# Designing a minibinder against a putative nickel-responsive regulator

The target was a putative nickel-responsive regulator from the TACK group, or possibly one domain of it.

Target sequence: MTEGVVRTGISLPANLLREFDELIRARGYKNRSKAISDALVHYISEYRWEMAEKEVVGVISLVYDRETRGVSDALTELEHSYSRNIISTLHVHITEDRCLEVIVARGYASDINRLAGRLMSQRGVVQLKLLTT

Starting minibinder sequence: QKFTKKEYKSEVKNFLKNWANPDDKLILKALADAMLDVVDYGDDDVIEEVMEELKKFLKKIMKNMSDKDAKKFEKAFDEIEDLFLLLFEEKKKQ

Co-folded model of the target and the binder:
């Protein structure tokens, strides 16, 4: 027995419901209530992603080979482009040729993901990790 | 008994599981993970310099925290540092 089941009435355009019924039948649904519940779960999940347009904290850590031509300048330029999102940056040499950078950022998840992706695509980046809230 | 990366990750996870502030928890977890990159990609003789720079970095992060939160955050990082040093010492034996 599912807990918290509520009966409610809704008004829907007839053609919309007909189209929905045809689609869920093709997908193998036997129960319209189940199909609607799954659609609502999907919609809520998409809305939560849109709510992530609220500012979040992300941490990017990367290891790169500083001997790769132009990589240090490229990383610096990208980080400058996102300076409004960057709270703090750690930079250390971990070998003669390799550096670790840790970037703490705050902003929209889309901006933080874009920064991480552009950093990762740079030639010479050996490893990149992104964690977000 | 040897202290492994698996045990390091497990101890960090257990230490942080009840951490209240999600942003601070994320930062601590990410720093703990980044220290594994020092083990994997770094030279053994840079650890002292790396830890010094990490402490400078922590001070910058803690500047925007209340004194109470900063104390908690710094103490948590000290615990993670201890776990990391155990892991690093085991690496040196190999």
């Amino acid at each position: 027995m599912t807990e918290g089941v509520v009966r409610t009435g809704i008004s829907l355009p007839a053609n919309l419901l007909r189209e929905f019924d045809e689609l869920i039948r093709a997908r193998g649904y036997k129960n319209r209530s189940k199909a609607i519940s799954d659609a609502l779960v999907h919609y809520i999940s998409e809305y939560r992603w849109e709510m992530a347009e609220k500012e979040v904290v992300g941490v990017i850590s990367l290891v790169y080979d500083r001997e790769t031509r132009g990589v240090s300048d490229a990383l610096t330029e990208l980080e400058h482009s996102y300076s409004r999102n960057i709270i703090s940056t750690l930079h250390v040499h971990i070998t003669e040729d390799r550096c670790l950078e840790v970037i703490v950022a705050r902003g929209y998840a889309s901006d933080i993901n874009r920064l991480a992706g552009r950093l990762m695509s740079q030639r010479g980046v050996v490893q990149l990790k992104l964690l977000t809230t | 008994q040897k202290f492994t990366k698996k045990e390091y990750k497990s101890e960090v996870k257990n230490f942080l599981k009840n951490w209240a502030n999600p942003d601070d928890k994320l930062i601590l977890k990410a720093l703990a993970d980044a220290m594994l990159d020092v083990v994997d990609y770094g030279d053994d003789d840079v650890i002292e310099e790396v830890m010094e720079e990490l402490k400078k970095f922590l001070k910058k992060i803690m500047k925007n925290m209340s004194d109470k939160d900063a104390k908690k955050f710094e103490k948590a990082f000290d615990e993670i540092e201890d776990l990391f040093l155990l892991l690093f010492e085991e690496k040196k034996k190999q």

All structures and binding effects described here are model predictions, and experiments might show something different.

## Helix 2 and the target's strands

The first variant combined D37L, G42M and F57I, and its predicted binding was far weaker than that of the starting design. In binder helix 3, F57 had spread its ring across target S88, T89, L90, V102 and V104, whereas the smaller isoleucine reached only L90. In helix 2, L37 gave up the aspartate's contact with target V63 and its salt bridge to K129, lying against S61 and Q127 instead. M42, in the binder's loop, found no lasting partner. Losing the ring's broad coverage was a plausible cause, although the three changes could not be separated.

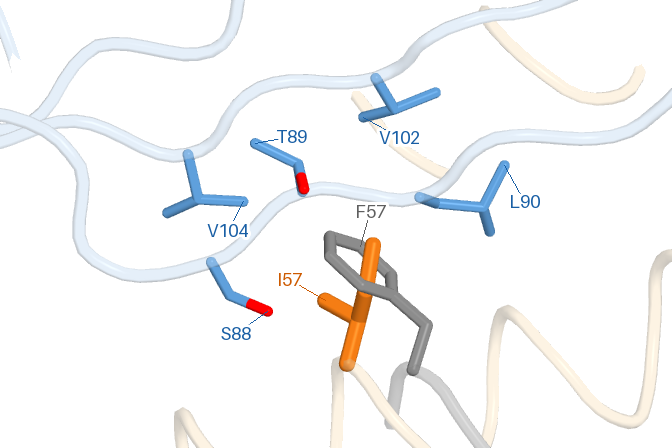
F57I beside target S88, T89, L90, V102 and V104, with the old side chain in gray, the new one in orange and the target's residues in blue. In every panel, a dashed line is a polar contact in that particular model; the text follows the consensus of the predictions, so the two can differ.

The variant with D23T, I27V and Y41E, all in helix 2, looked in prediction like a far worse binder than the best design so far, still the starting sequence. T23 stayed against target V57 but lost the salt bridge to R106, and the shorter V27 only grazed V104, which isoleucine had covered. Y41 had rested on target V63, R98, V126 and Q127, while glutamate lay against I94 and T95. Binder D43 also lost its backbone hydrogen bond to target I94. Any of these losses could have contributed.

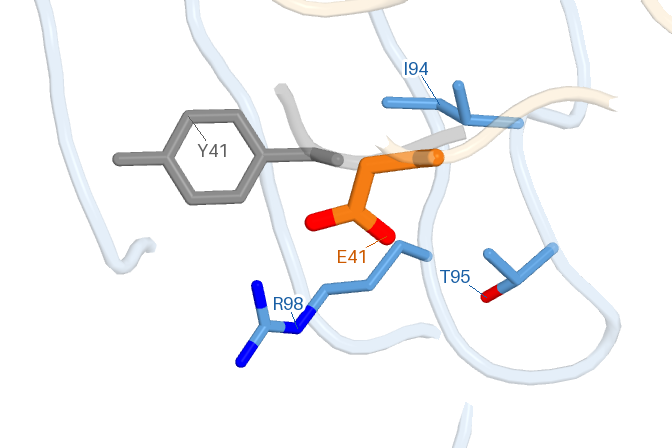
Y41E with target I94, T95 and R98, the old binder superimposed on the new pose.

Predicted binding under D33E was preserved. In helix 2, D33 had made a hydrogen bond involving the backbone with target K129, and the longer glutamate formed a salt bridge with that same lysine. One polar interaction seemed to substitute for another, and the change was not kept.

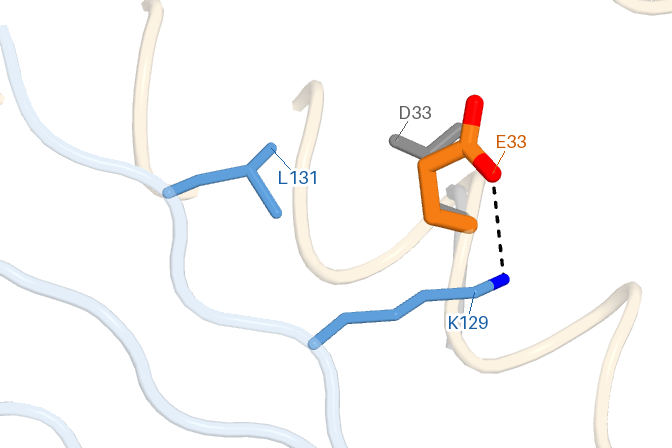
D33E with target K129 and L131.

D37T, set against the best design so far, was predicted to be equivalent. Threonine only brushed target V63, L100 and K129, giving up the salt bridge, while binder Y41 gained a hydrogen bond to target Q127. This suggested that a negative charge at binder position 37 was dispensable, perhaps because the attraction was offset by the cost of stripping water from charged groups.

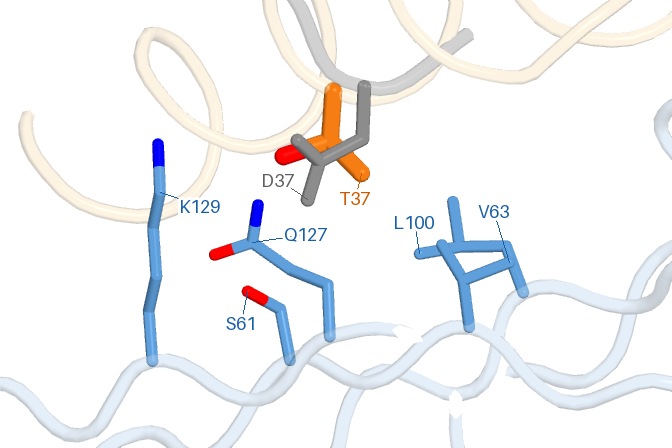
D37T with target S61, V63, L100, Q127 and K129.

The variant carrying D37N, V50S and L54I looked like a worse binder in the model. N37 lost the aspartate's hold on target V63 and K129 and merely skimmed L100. In helix 3, S50 settled against target V92, which valine had touched only lightly, and I54 met L90 as leucine had. Serine and isoleucine generally suit helices less well than leucine, so the binder's own fold may have suffered along with its contacts. The starting design remained the best so far.

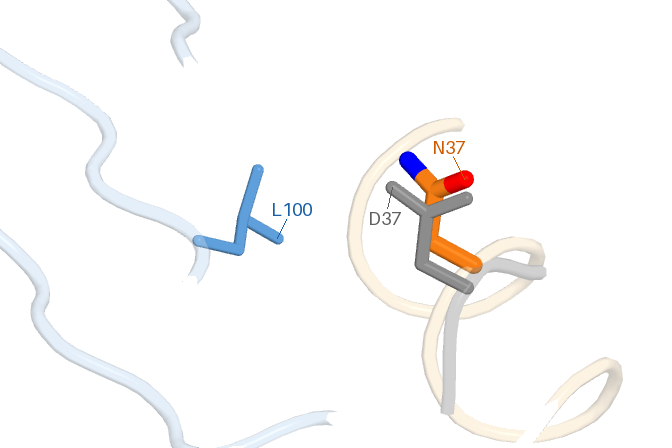
D37N with target L100, the old binder superimposed on the new pose.

## Helix 3 and the surface around target L90

Under L54M, predicted binding was improved. Methionine contacted target L90 just as leucine had, but its neighbors gained: binder L31 now met target V102, and binder V50 rested on target V92. The flexible, unbranched side chain may have let both helices settle better onto this hydrophobic surface. This variant became the best design so far.

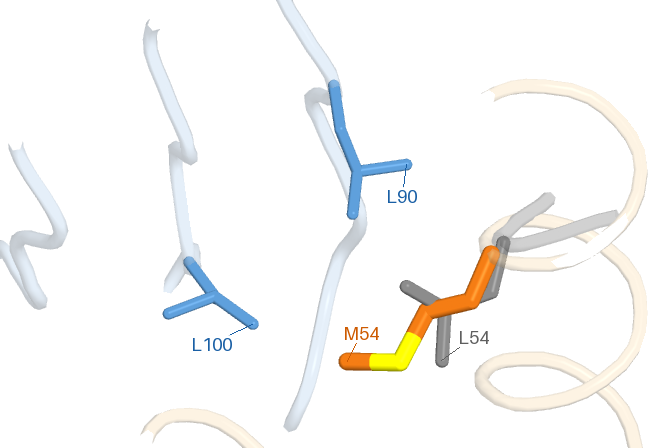
L54M with target L90 and L100.

K29Y, L31Y and M54I together were computed to bind more weakly than the best design so far. In helix 2, Y29 mostly lost the contact that lysine had made with target L131, while Y31 kept V102 and added L90. I54 still touched target L90. Isoleucine at this position had now appeared in two weaker variants, but never alone, so it was only a suspect. M54 stayed.

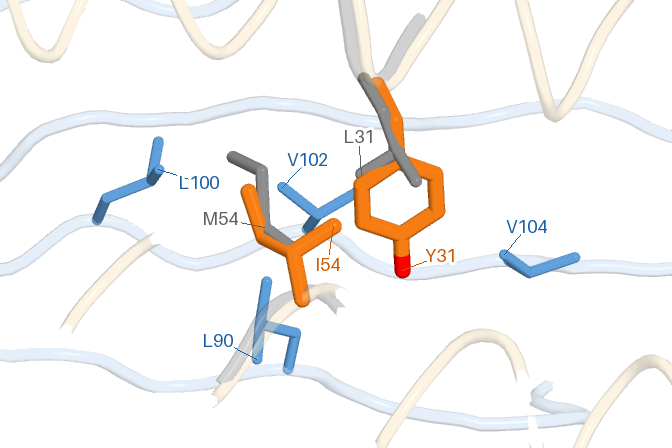
L31Y and M54I with target L90, L100, V102 and V104.

## The central contacts of helices 2 and 3

The variant with L26V, D37M and D43E looked in prediction like a better binder than the best design so far. V26 let go of target G58 and V59 but kept V57, L131, T132 and T133. M37 exchanged the salt bridge for a broad contact with target S61, L62, V63 and Q127, while binder D33 took over the pairing with K129. In the loop, E43 retained the backbone hydrogen bond to target I94 and the contact with T95. Methionine's wider reach was an appealing explanation, though this variant did not isolate it. All three changes were carried forward with M54.

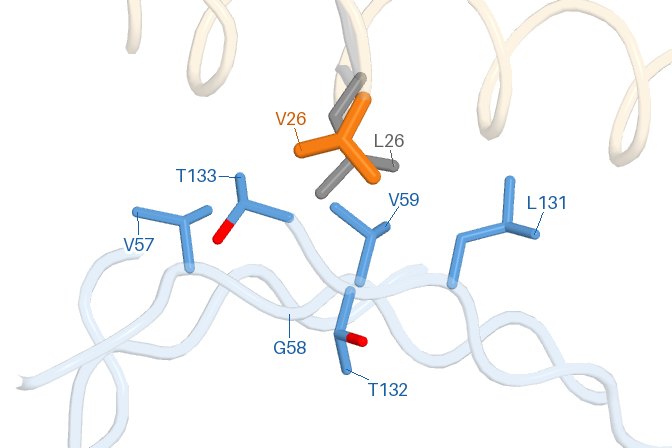
L26V with target V57, G58, V59, L131, T132 and T133.

Modelled binding under F57M was preserved. Methionine covered the same target residues as the ring: S88, T89, L90, V102 and V104. The patch therefore seemed to need a hydrophobic side chain with enough reach, whether aromatic or not. With no clear gain, F57 was retained.

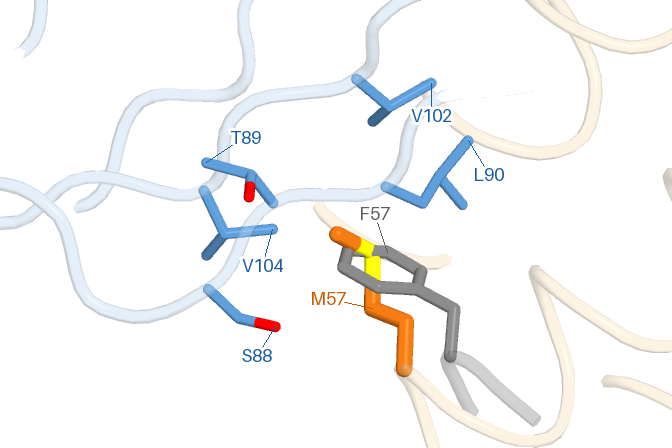
F57M with target S88, T89, L90, V102 and V104.

A30K was predicted to be far weaker than the best design so far. In helix 2, alanine had sat against target V59, and lysine extended to K129 and L131 as well. Binder D33 lost its salt bridge to target K129, and binder V26 lost target V57. The long side chain probably crowded a close approach between helix and strands, while also bringing a positive charge near the target's lysine. Touching more residues did not mean fitting better.

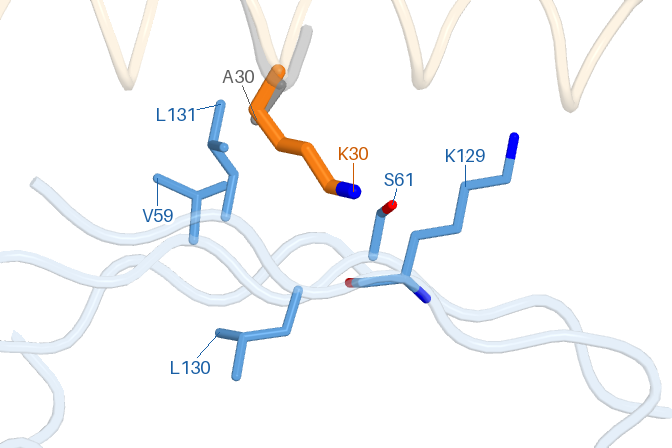
A30K with target V59, S61, K129, L130 and L131.

## Helix 1 and the edges of the interface

The S10K variant looked like neither a better nor a worse binder in the model. Position 10 lay in binder helix 1, where neither serine nor lysine made lasting contact with the target. That probably explained the indifference, and S10 stayed.

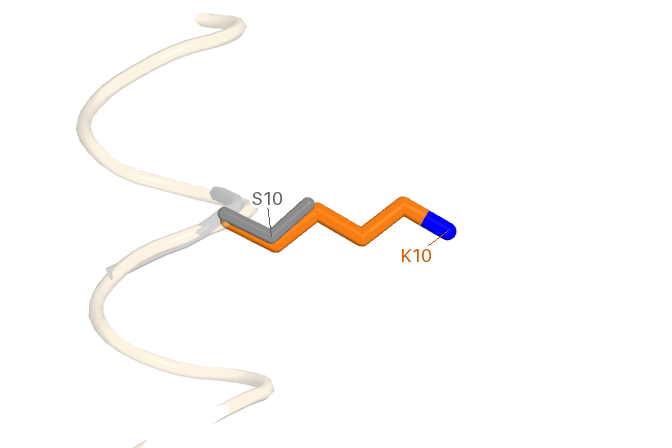
S10K, with no target residue near enough to be drawn.

With K9R, E48D and F57M, predicted binding was again preserved. Binder positions 9 and 48, in helices 1 and 3, kept their charges and stayed clear of the target. M57 once more covered the whole phenylalanine patch, in agreement with its result alone. None of these changes was kept.

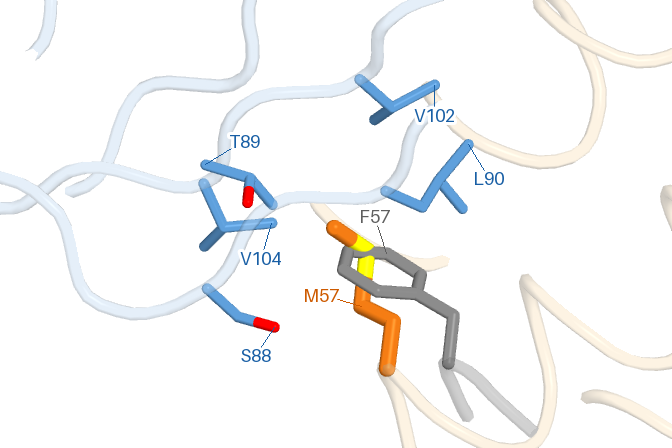
F57M with target S88, T89, L90, V102 and V104.

D33E, this time made in the design containing M37, was computed to be equivalent to the best design so far. Glutamate kept the salt bridge to target K129, though it no longer lay as closely against that residue as aspartate had. Either acid appeared to serve, and D33 remained.

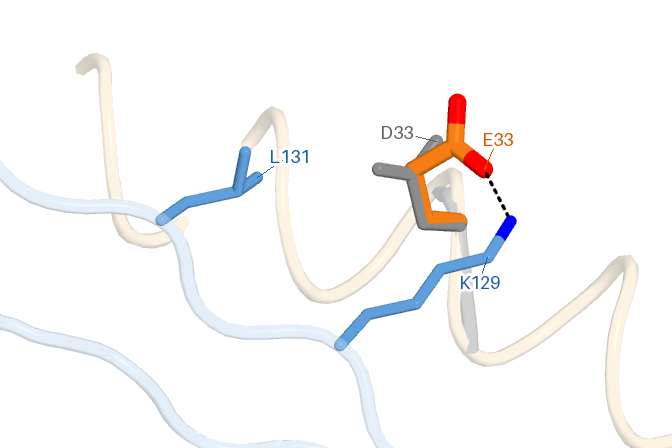
D33E with target K129 and L131.

## The binder's loop and its flanking helices

The variant with G42Y, E43D and K60P looked in prediction like a worse binder than the best design so far. Y42 leaned on target I94, which glycine had hardly reached, but D43 lost both the backbone bond to I94 and the contact with T95. Aspartate had made both in the starting design, so replacing the flexible glycine may have reshaped the loop. P60 touched target S88 but lost lysine's hydrogen bond to the T89 backbone, and proline could also have distorted helix 3. The changes were discarded.

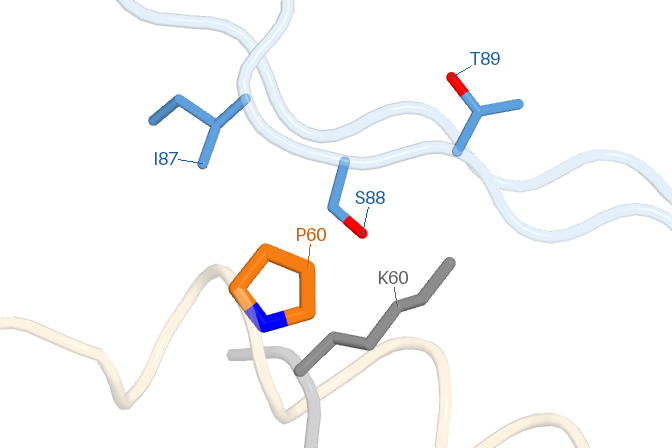
K60P with target I87, S88 and T89.

Predicted binding under I27Y, G42L and F57A was severely impaired. Y27 kept target V104 and added V57, and L42 reached I94. Alanine, however, left the phenylalanine's patch almost bare, with only glancing contact at target S88 and L90. This echoed the variant containing F57I, although both also replaced binder G42, so position 57 could not take the blame alone.

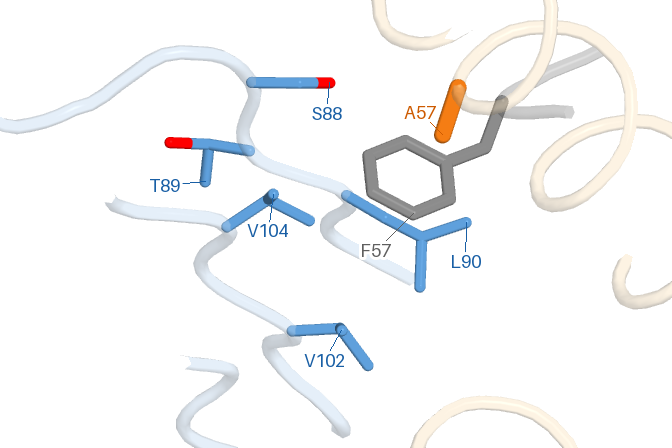
F57A with target S88, T89, L90, V102 and V104.

A30G was predicted to be equivalent to the best design so far. Glycine gave up the contact with target V59 and made a backbone hydrogen bond to S61, while binder I27 picked up V59. Read alongside A30K, this suggested that staying small mattered more than the methyl group itself. Alanine was retained.

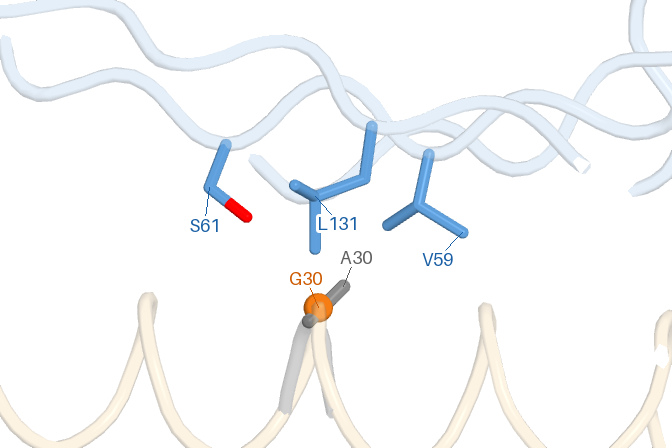
A30G with target V59, S61 and L131.

The M37I variant looked like a worse binder in the model. Isoleucine kept target V63 and touched L100, but lost S61, L62 and Q127. Binder A34 and V38 also lost their contacts with target L100 and I94, respectively. Hydrophobicity alone was apparently not enough, and methionine's long, unbranched shape seemed better able to lie across the strands. M37 stayed.

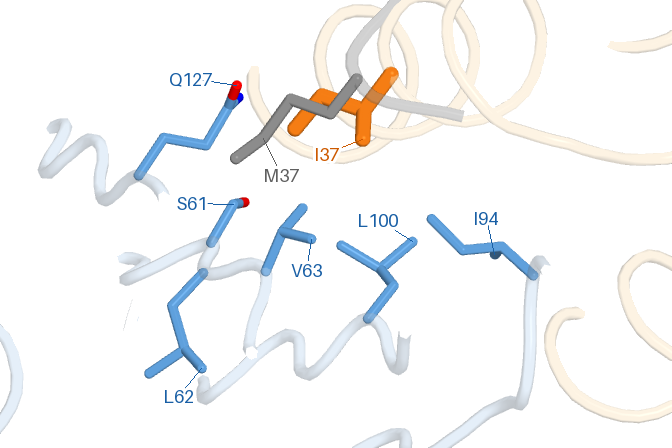
M37I with target S61, L62, V63, I94, L100 and Q127.

## What this target wants from a binder

The best design overall carried L26V, D37M, D43E and L54M. It was predicted to bind better than the starting design, and its interface was modelled with confidence.

Final sequence: QKFTKKEYKSEVKNFLKNWANPDDKVILKALADAMLMVVDYGEDDVIEEVMEEMKKFLKKIMKNMSDKDAKKFEKAFDEIEDLFLLLFEEKKKQ

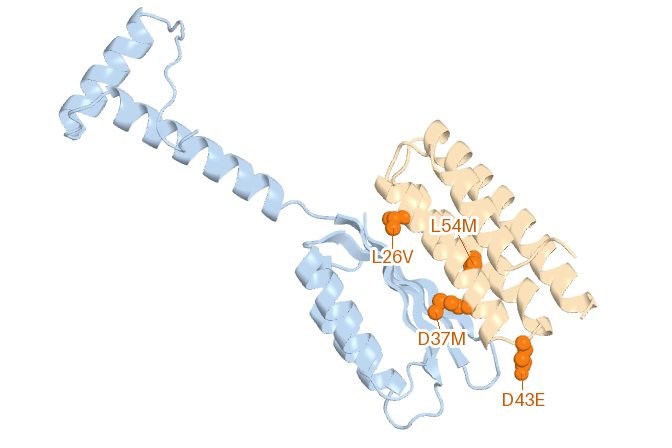
The whole final complex, with the target in pale blue, the binder in pale orange and the side chains that differ from the start as orange spheres.

The predictions favored two helices laying mostly hydrophobic side chains across the target's strands. In binder helix 2, they favored methionine at 37 over target S61, L62, V63 and Q127, alanine or glycine at 30, and either acid at 33 facing K129. Binder V26 covered target V57 and L131 to T133, I27 met V104, and Y41 spanned V63, R98, V126 and Q127, though none of these three was tested alone.

In helix 3, the predictions favored phenylalanine or methionine at 57, over the target patch around L90, V102 and V104. They also preferred methionine to leucine at 54, possibly for an indirect reason, since it had no steady target contact in the final model. The binder's E43 and K60 added hydrogen bonds to the target backbone at I94 and T89.

The clearest changes to avoid, by prediction, were lysine at 30 and isoleucine in place of M37. Shorter side chains at 57, isoleucine at 54, glutamate at 41, bulky replacements for G42 and proline at 60 were also suspect, but each appeared only alongside other changes.